# Minibinder design against integration host factor

The site on integration host factor from a Pseudonocardiales bacterium posed a mixed chemical problem. It combined a largely nonpolar N-terminal tail with a helix whose alanines lay among arginines and lysines, so a binder had to accommodate both greasy surface and positive charge. All structures and changes in binding described here came from computation, with nothing measured in the laboratory.

Target sequence (possibly one domain of the protein): MALPTLTPQQRQDALRKAAAARTARKQLCAAIARGELTIPEVLDRATTDSMVAKTRVTQLLKSVPGYGEVKVTALMEQTGIAPSRRAGGLGERQRRALCDALR

Starting design, a 75-residue minibinder: SDEEMRKRIFDLFKDLEKEFLNFAKRKGWPANPEMKDFTKEFLEIILGLLLEKYKGQPTLVRLIKEAHKEAMEAI

This is the structural model for those sequences.
């Protein structure tokens, strides 16, 4: 049984893909900060966009104007959402609870 | 042995982690807690490539998944 390998090109493509995902996520969070996207809209996109689905709920919430570490922690506790939860991993009740709390 | 191969695959993931962190450093990305998430995402991309490449070898696929899980936990 031989050690698995990746070609230099495969490694480079993986690096570029990771970089592109980081850029897209930064742009997503910036749009939230500017008020161009709401959390309900982002959670809706998570159903069809894997980059959005893989984004942590805490990262999205910290982008909301007026929401720092303390408020985000409190909101996650209020809604019963684990600190590591990603946007695509929310159940329907959790989505509703989160959106309601942000109203 | 399977255990020896799993450990060598784990070392492969750790080498790839180092490669990613060097890449991030060259890009000027800050070394903050968010960097752990980016590193994990990179190793998820790597996992996908390895699983597709070796999908016809069930024992190796299992060892790759085990080593990947261990590497993720070590980040």
């Amino acid at each position: 049984m031989a050690l698995p390998t990746l070609t230099p090109q495969q490694r480079q493509d993986a690096l570029r893909k990771a970089a592109a995902a980081r850029t897209a996520r930064k742009q997503l969070c910036a749009a939230i900060a500017r008020g161009e996207l709401t959390i309900p809209e982002v959670l809706d996109r998570a159903t069809t966009d894997s980059m959005v689905a893989k984004t942590r709920v805490t990262q999205l919430l910290k982008s909301v104007p007026g929401y720092g570490e303390v408020k985000v922690t409190a909101l996650m506790e209020q809604t019963g959402i684990a600190p590591s939860r990603r946007a695509g991993g929310l159940g329907e009740r959790q989505r509703r609870a989160l959106c309601d709390a942000l109203r | 042995s399977d255990e020896e191969m799993r450990k060598r695959i784990f070392d492969l993931f750790k080498d790839l982690e180092k490669e990613f962190l060097n890449f991030a450093k060259r890009k000027g990305w800050p070394a903050n807690p968010e960097m752990k998430d980016f590193t994990k995402e990179f190793l998820e991309i790597i996992l996908g490539l390895l699983l597709e490449k070796y999908k016809g070898q069930p024992t190796l696929v299992r060892l790759i998944k085990e080593a990947h899980k261990e590497a993720m936990e070590a980040i």

Binder helix 1 ran along the target's tail and on to its R11, L15 and A19. Helix 2 reached from the tail to the target's R22, R25 and R56, while helix 3 covered its M1 and P4. Each mutant was made from the current lead, initially the starting design, and compared with it. Edits always refer to the binder.

Mutant 1. M5S/L16P was predicted to impair binding. M5 had rested against target M1, A2 and L3, whereas serine only grazed L3. Proline lost the contact that L16 had made with target R11, and new contacts from binder L12 did not make up the difference. Either lost nonpolar surface or a proline-strained helix 1 could have been responsible.

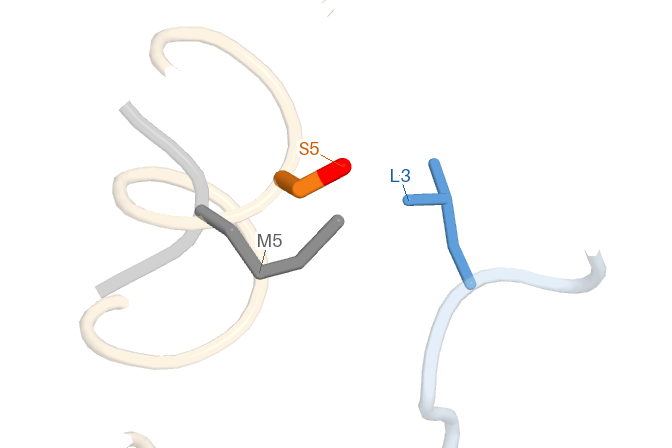
M5S near target L3, with the old binder laid onto the new pose, the old side chain in gray, the new one in orange and the target in blue. Each close-up shows one of several predicted models, with close polar atoms joined by dashes; the description keeps to bonds found in a majority of the models.

Mutant 2. R26K left predicted affinity about the same. Neither side chain had a lasting contact with the target, and the swap preserved the positive charge. The edit was not kept.

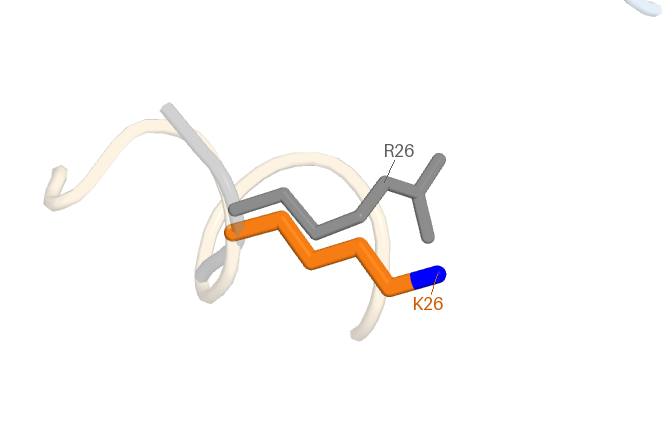
R26K, with no target residue close enough to be drawn.

Mutant 3. F23Y/L63A was expected to bind about as well as the current lead and was set aside. Tyrosine covered target L15 and A19 just as phenylalanine had. Alanine gave up the contact between L63 and target M1, which suggested that this contact was dispensable.

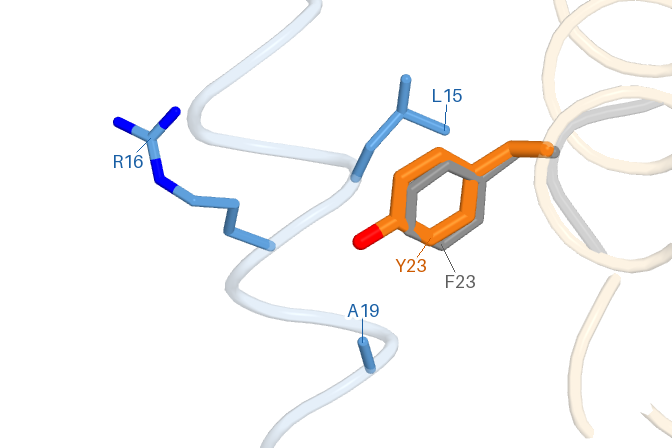
F23Y beside target L15, R16 and A19.

Mutant 4. G48S made no appreciable difference to predicted binding. Serine generally suits a helix better than glycine does, but neither residue engaged the target from this point on helix 2. Glycine stayed.

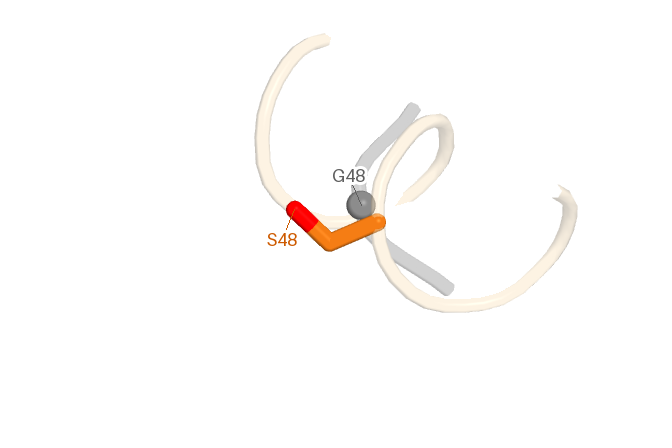
G48S, with no target residue within drawing range.

Mutant 5. With E34W/F42L, predicted affinity was lower. E34 had formed a salt bridge with target K26 and a hydrogen bond with Q59, while tryptophan merely leaned against Q59. Leucine still reached target A14, L15 and A18, though with less bulk than F42. The cost could have come from the lost polar bonds or a looser nonpolar fit.

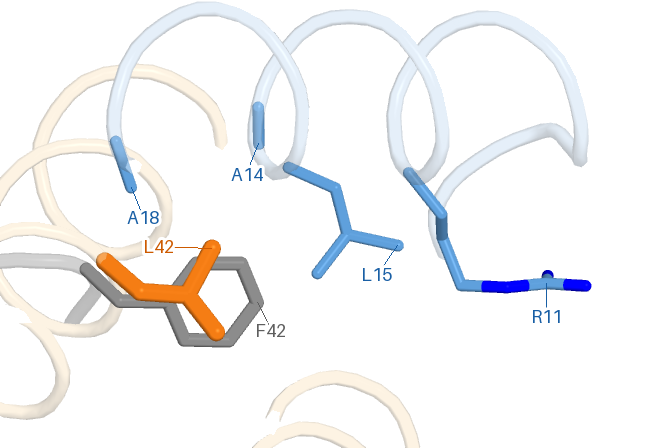
F42L among target R11, A14, L15 and A18.

Mutant 6. L50I/T59I had little effect on predicted affinity and was not adopted. Position 50 stayed against target L6, and position 59 against target M1. Both spots apparently accepted a branched nonpolar side chain in place of the original.

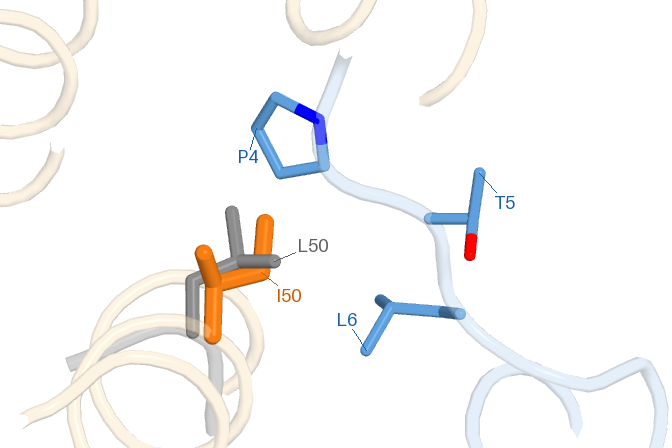
L50I next to target P4, T5 and L6.

Mutant 7. L16H/F20M was expected to be neither a stronger nor a weaker binder, so the current lead stood. Histidine took over the contact with target R11, and methionine the one with L15. Nearby contacts shifted, with target A18 meeting binder F38 instead of F42, but the same surface remained covered.

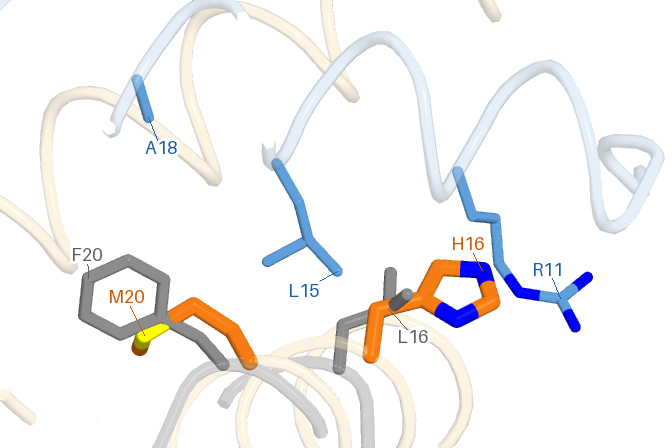
L16H and F20M with target R11, L15 and A18.

Mutant 8. F38M was predicted to improve binding and became the current lead. Both side chains lay against target R22, so the contacts did not explain the gain. Flexible methionine may have fitted along the arginine's long side chain more comfortably than a rigid ring.

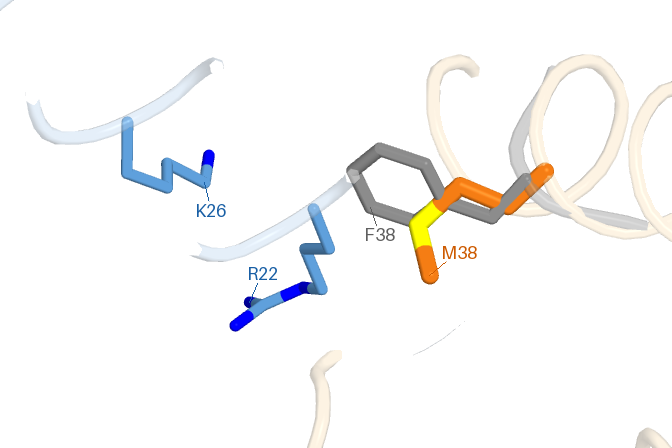
F38M alongside target R22 and K26.

Mutant 9. For M5F/K40I, predicted affinity was essentially unchanged, and neither edit was kept. Phenylalanine met target M1 and P4 in place of M1, A2 and L3, and binder Y54 lost its hydrogen bond to the backbone of target T5. Isoleucine brushed target R86, where K40 had had no stable partner, and binder E44 gained a salt bridge to that arginine. Gains and losses may have cancelled.

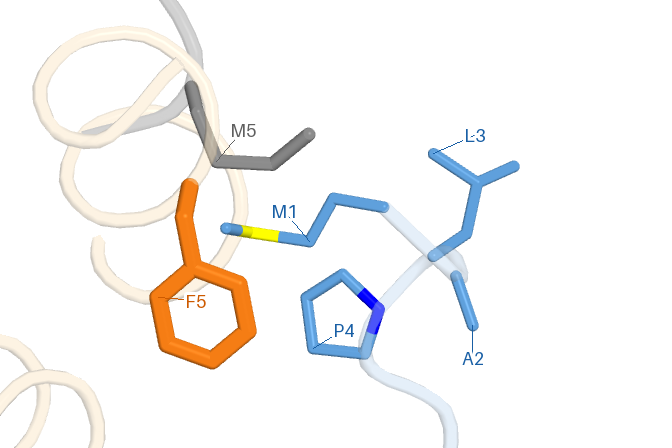
M5F against target M1, A2, L3 and P4.

Mutant 10. M5V/E41R was expected to be a weaker binder. Valine retained only L3 among methionine's partners on the target's tail. E41 had formed a salt bridge with target R25, whereas arginine touched A21 and brought a positive charge close to R25. Binder E34 and D37 paired with R25 instead, and D37 lost its bridge to target R56. Repulsion was a plausible cause, although the smaller residue at position 5 may have contributed.

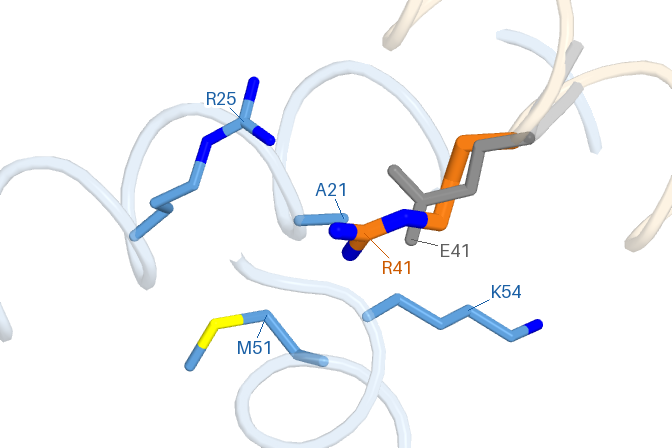
E41R near target A21, R25, M51 and K54.

Mutant 11. W29F lowered predicted affinity. From its loop, the tryptophan had spanned target A19 and R22, but phenylalanine reached only A19. Binder E34 picked up a salt bridge with R22, while binder F42 and L60 lost contact with target A18 and P4, respectively. The larger ring was probably needed to cover both the alanine and the arginine.

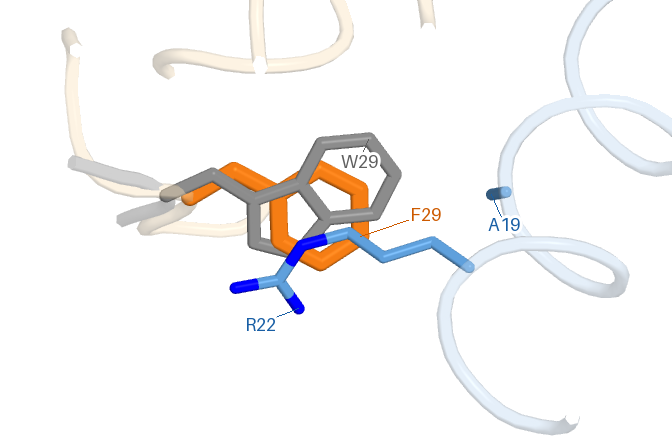
W29F beside target A19 and R22.

Mutant 12. E19S/I46V was predicted to leave binding much as it was and went no further. Serine gave up the salt bridge from E19 to target R11, while valine preserved the contact with target L6. Binder K53 gained a hydrogen bond to target Q10. Either the bridge was worth little or other changes offset its loss.

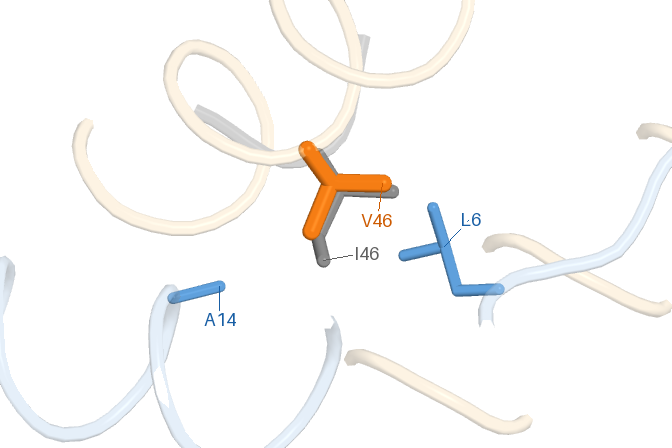
I46V with target L6 and A14.

Mutant 13. K18A produced no real shift in predicted affinity. Removing a lysine reduced the binder's positive charge, which might matter against a basic target, but neither residue at this position held any contact with it. The lysine was retained.

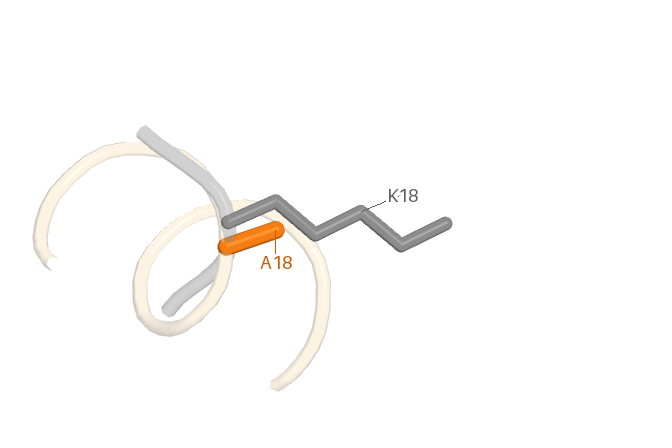
K18A, with no target residue near enough to appear.

Mutant 14. With R8Y, expected binding stayed level, and the edit was dropped. R8 had touched target L3, and tyrosine added both contact with P4 and a hydrogen bond to its backbone. Meanwhile binder M5, L49 and L63 lost contact with target A2, L6 and M1, respectively. The grip on the tail seemed to have been rearranged without tightening.

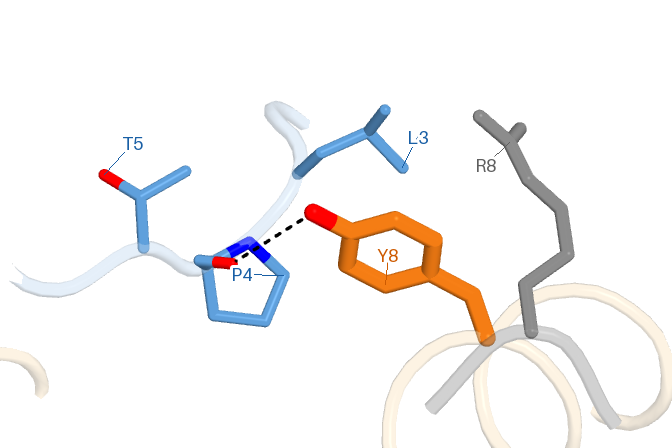
R8Y next to target L3, P4 and T5.

Mutant 15. E34Q/I45D was expected to be a stronger binder and became the current lead, carrying F38M with it. Glutamine lost the salt bridge to target K26 and only skimmed Q59. I45 had lain across target A14, K17 and A18, whereas aspartate stayed against K17 and formed salt bridges with both K17 and K54. Binder E44 also paired with target R86. An acid between the lysines was the likeliest source of the gain, but neither edit was tested alone.

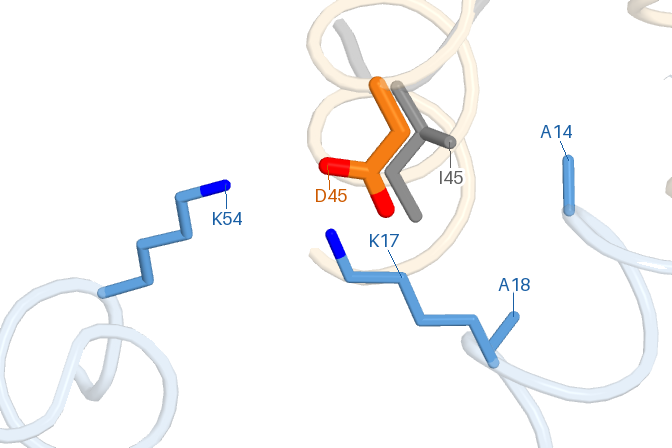
I45D among target A14, K17, A18 and K54.

Mutant 16. D2N was predicted to have almost no effect on binding and was not carried forward. Aspartate and asparagine each made only glancing contact with target M1, so the charge removed had no close partner. Binder K40 sat near the like charge of target R56 in this model, as it had in the starting design.

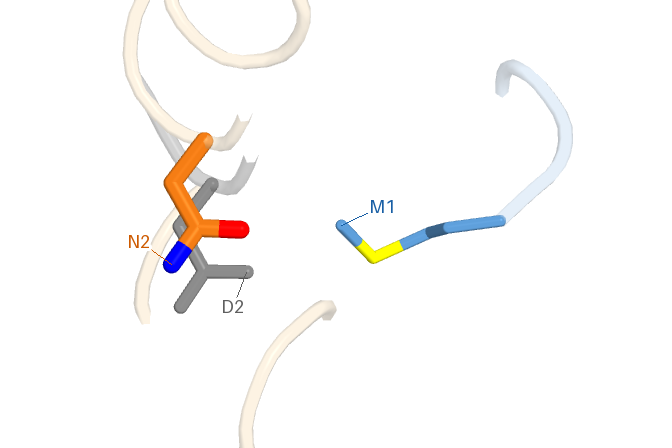
D2N near target M1.

Mutant 17. Y54I gave a predicted affinity similar to that of the current lead, which was retained. Tyrosine had lain against target P4 and hydrogen-bonded to the backbone of T5, while isoleucine just grazed P4. Binder L49 and L50 gained contacts with target L6 and P4, respectively, perhaps making up the loss.

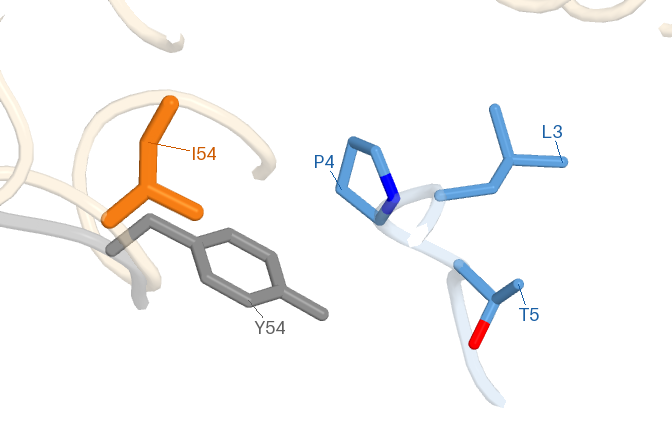
Y54I beside target L3, P4 and T5.

Mutant 18. For K40I, predicted affinity was higher, and the mutant became the current lead. Lysine had held no lasting contact, and isoleucine only brushed target R56 and R86, so removing a positive charge near these arginines was a likelier explanation than added packing. The same edit had brought no net gain in mutant 9, where M5F or the earlier background may have masked its effect.

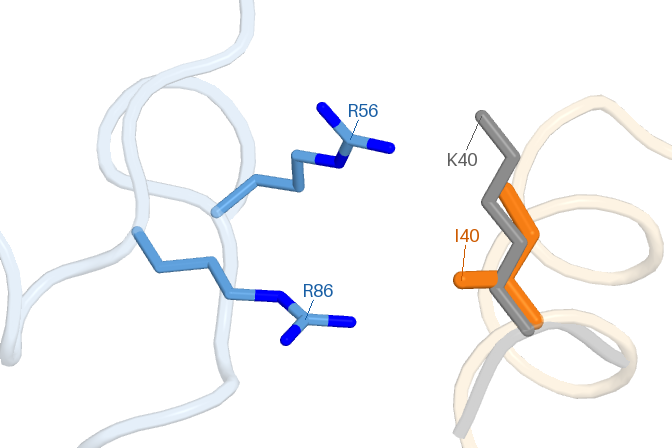
K40I near target R56 and R86.

Mutant 19. I46V on its own was predicted neither to improve nor to impair binding, and was not kept. As in mutant 12, the shorter side chain still reached target L6. Isoleucine's extra carbon apparently contributed little.

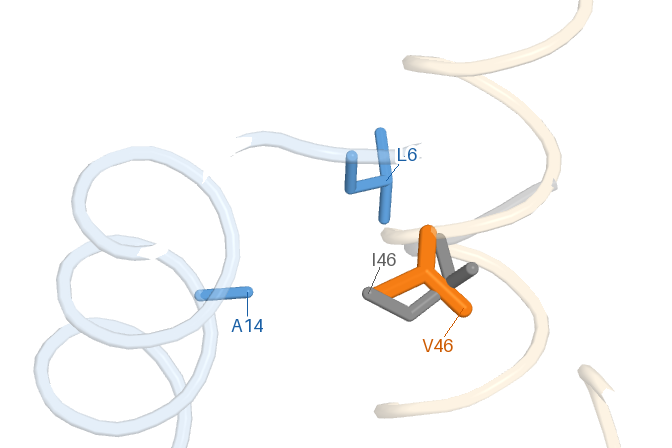
I46V in the later background, with target L6 and A14.

The best design overall was mutant 18, which carried E34Q/F38M/K40I/I45D. It was expected to be a far stronger binder than the starting design, and its interface was modelled with confidence.

Final design: SDEEMRKRIFDLFKDLEKEFLNFAKRKGWPANPQMKDMTIEFLEDILGLLLEKYKGQPTLVRLIKEAHKEAMEAI

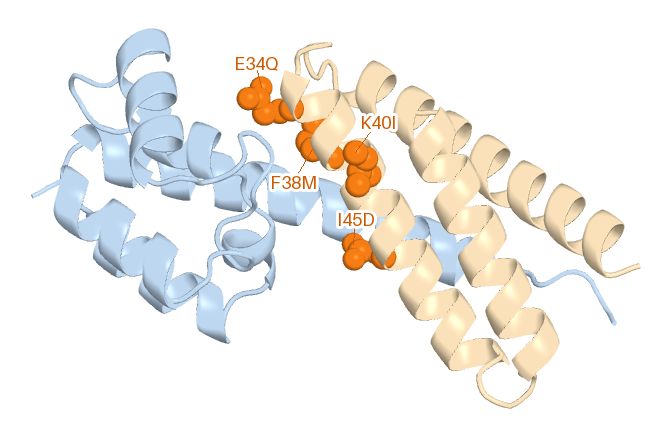
The final complex, with the target in pale blue, the binder in pale orange and the side chains that differ from the start as orange spheres.

Taken together, the predictions favored a binder that met the target's basic patch with acids. Binder D37 paired with target R56, E41 with R25, E44 with R86, and D45 with K17 and K54. Positive charge nearby was best avoided: isoleucine was preferred to lysine at binder position 40, and arginine at 41 belonged to a mutant with lower predicted affinity. Some salt bridges were dispensable, since those from binder E19 and E34 were each lost in a mutant that held level or improved.

Around target R22, the predictions favored the large ring of tryptophan at binder position 29 and methionine over phenylalanine at 38. Binder F20, F23 and F42 supplied nonpolar cover for target A14, L15 and A19, with methionine tolerated at 20 and tyrosine at 23. The target's tail was held by hydrophobic side chains at binder positions 5, 9, 46, 50, 60 and 64, in a region where several swaps were neutral and none brought a predicted gain. Small residues at position 5, proline at 16 and leucine at 42 appeared only in mutants with weaker predicted binding, each alongside another edit, so they remained suspect without being individually to blame.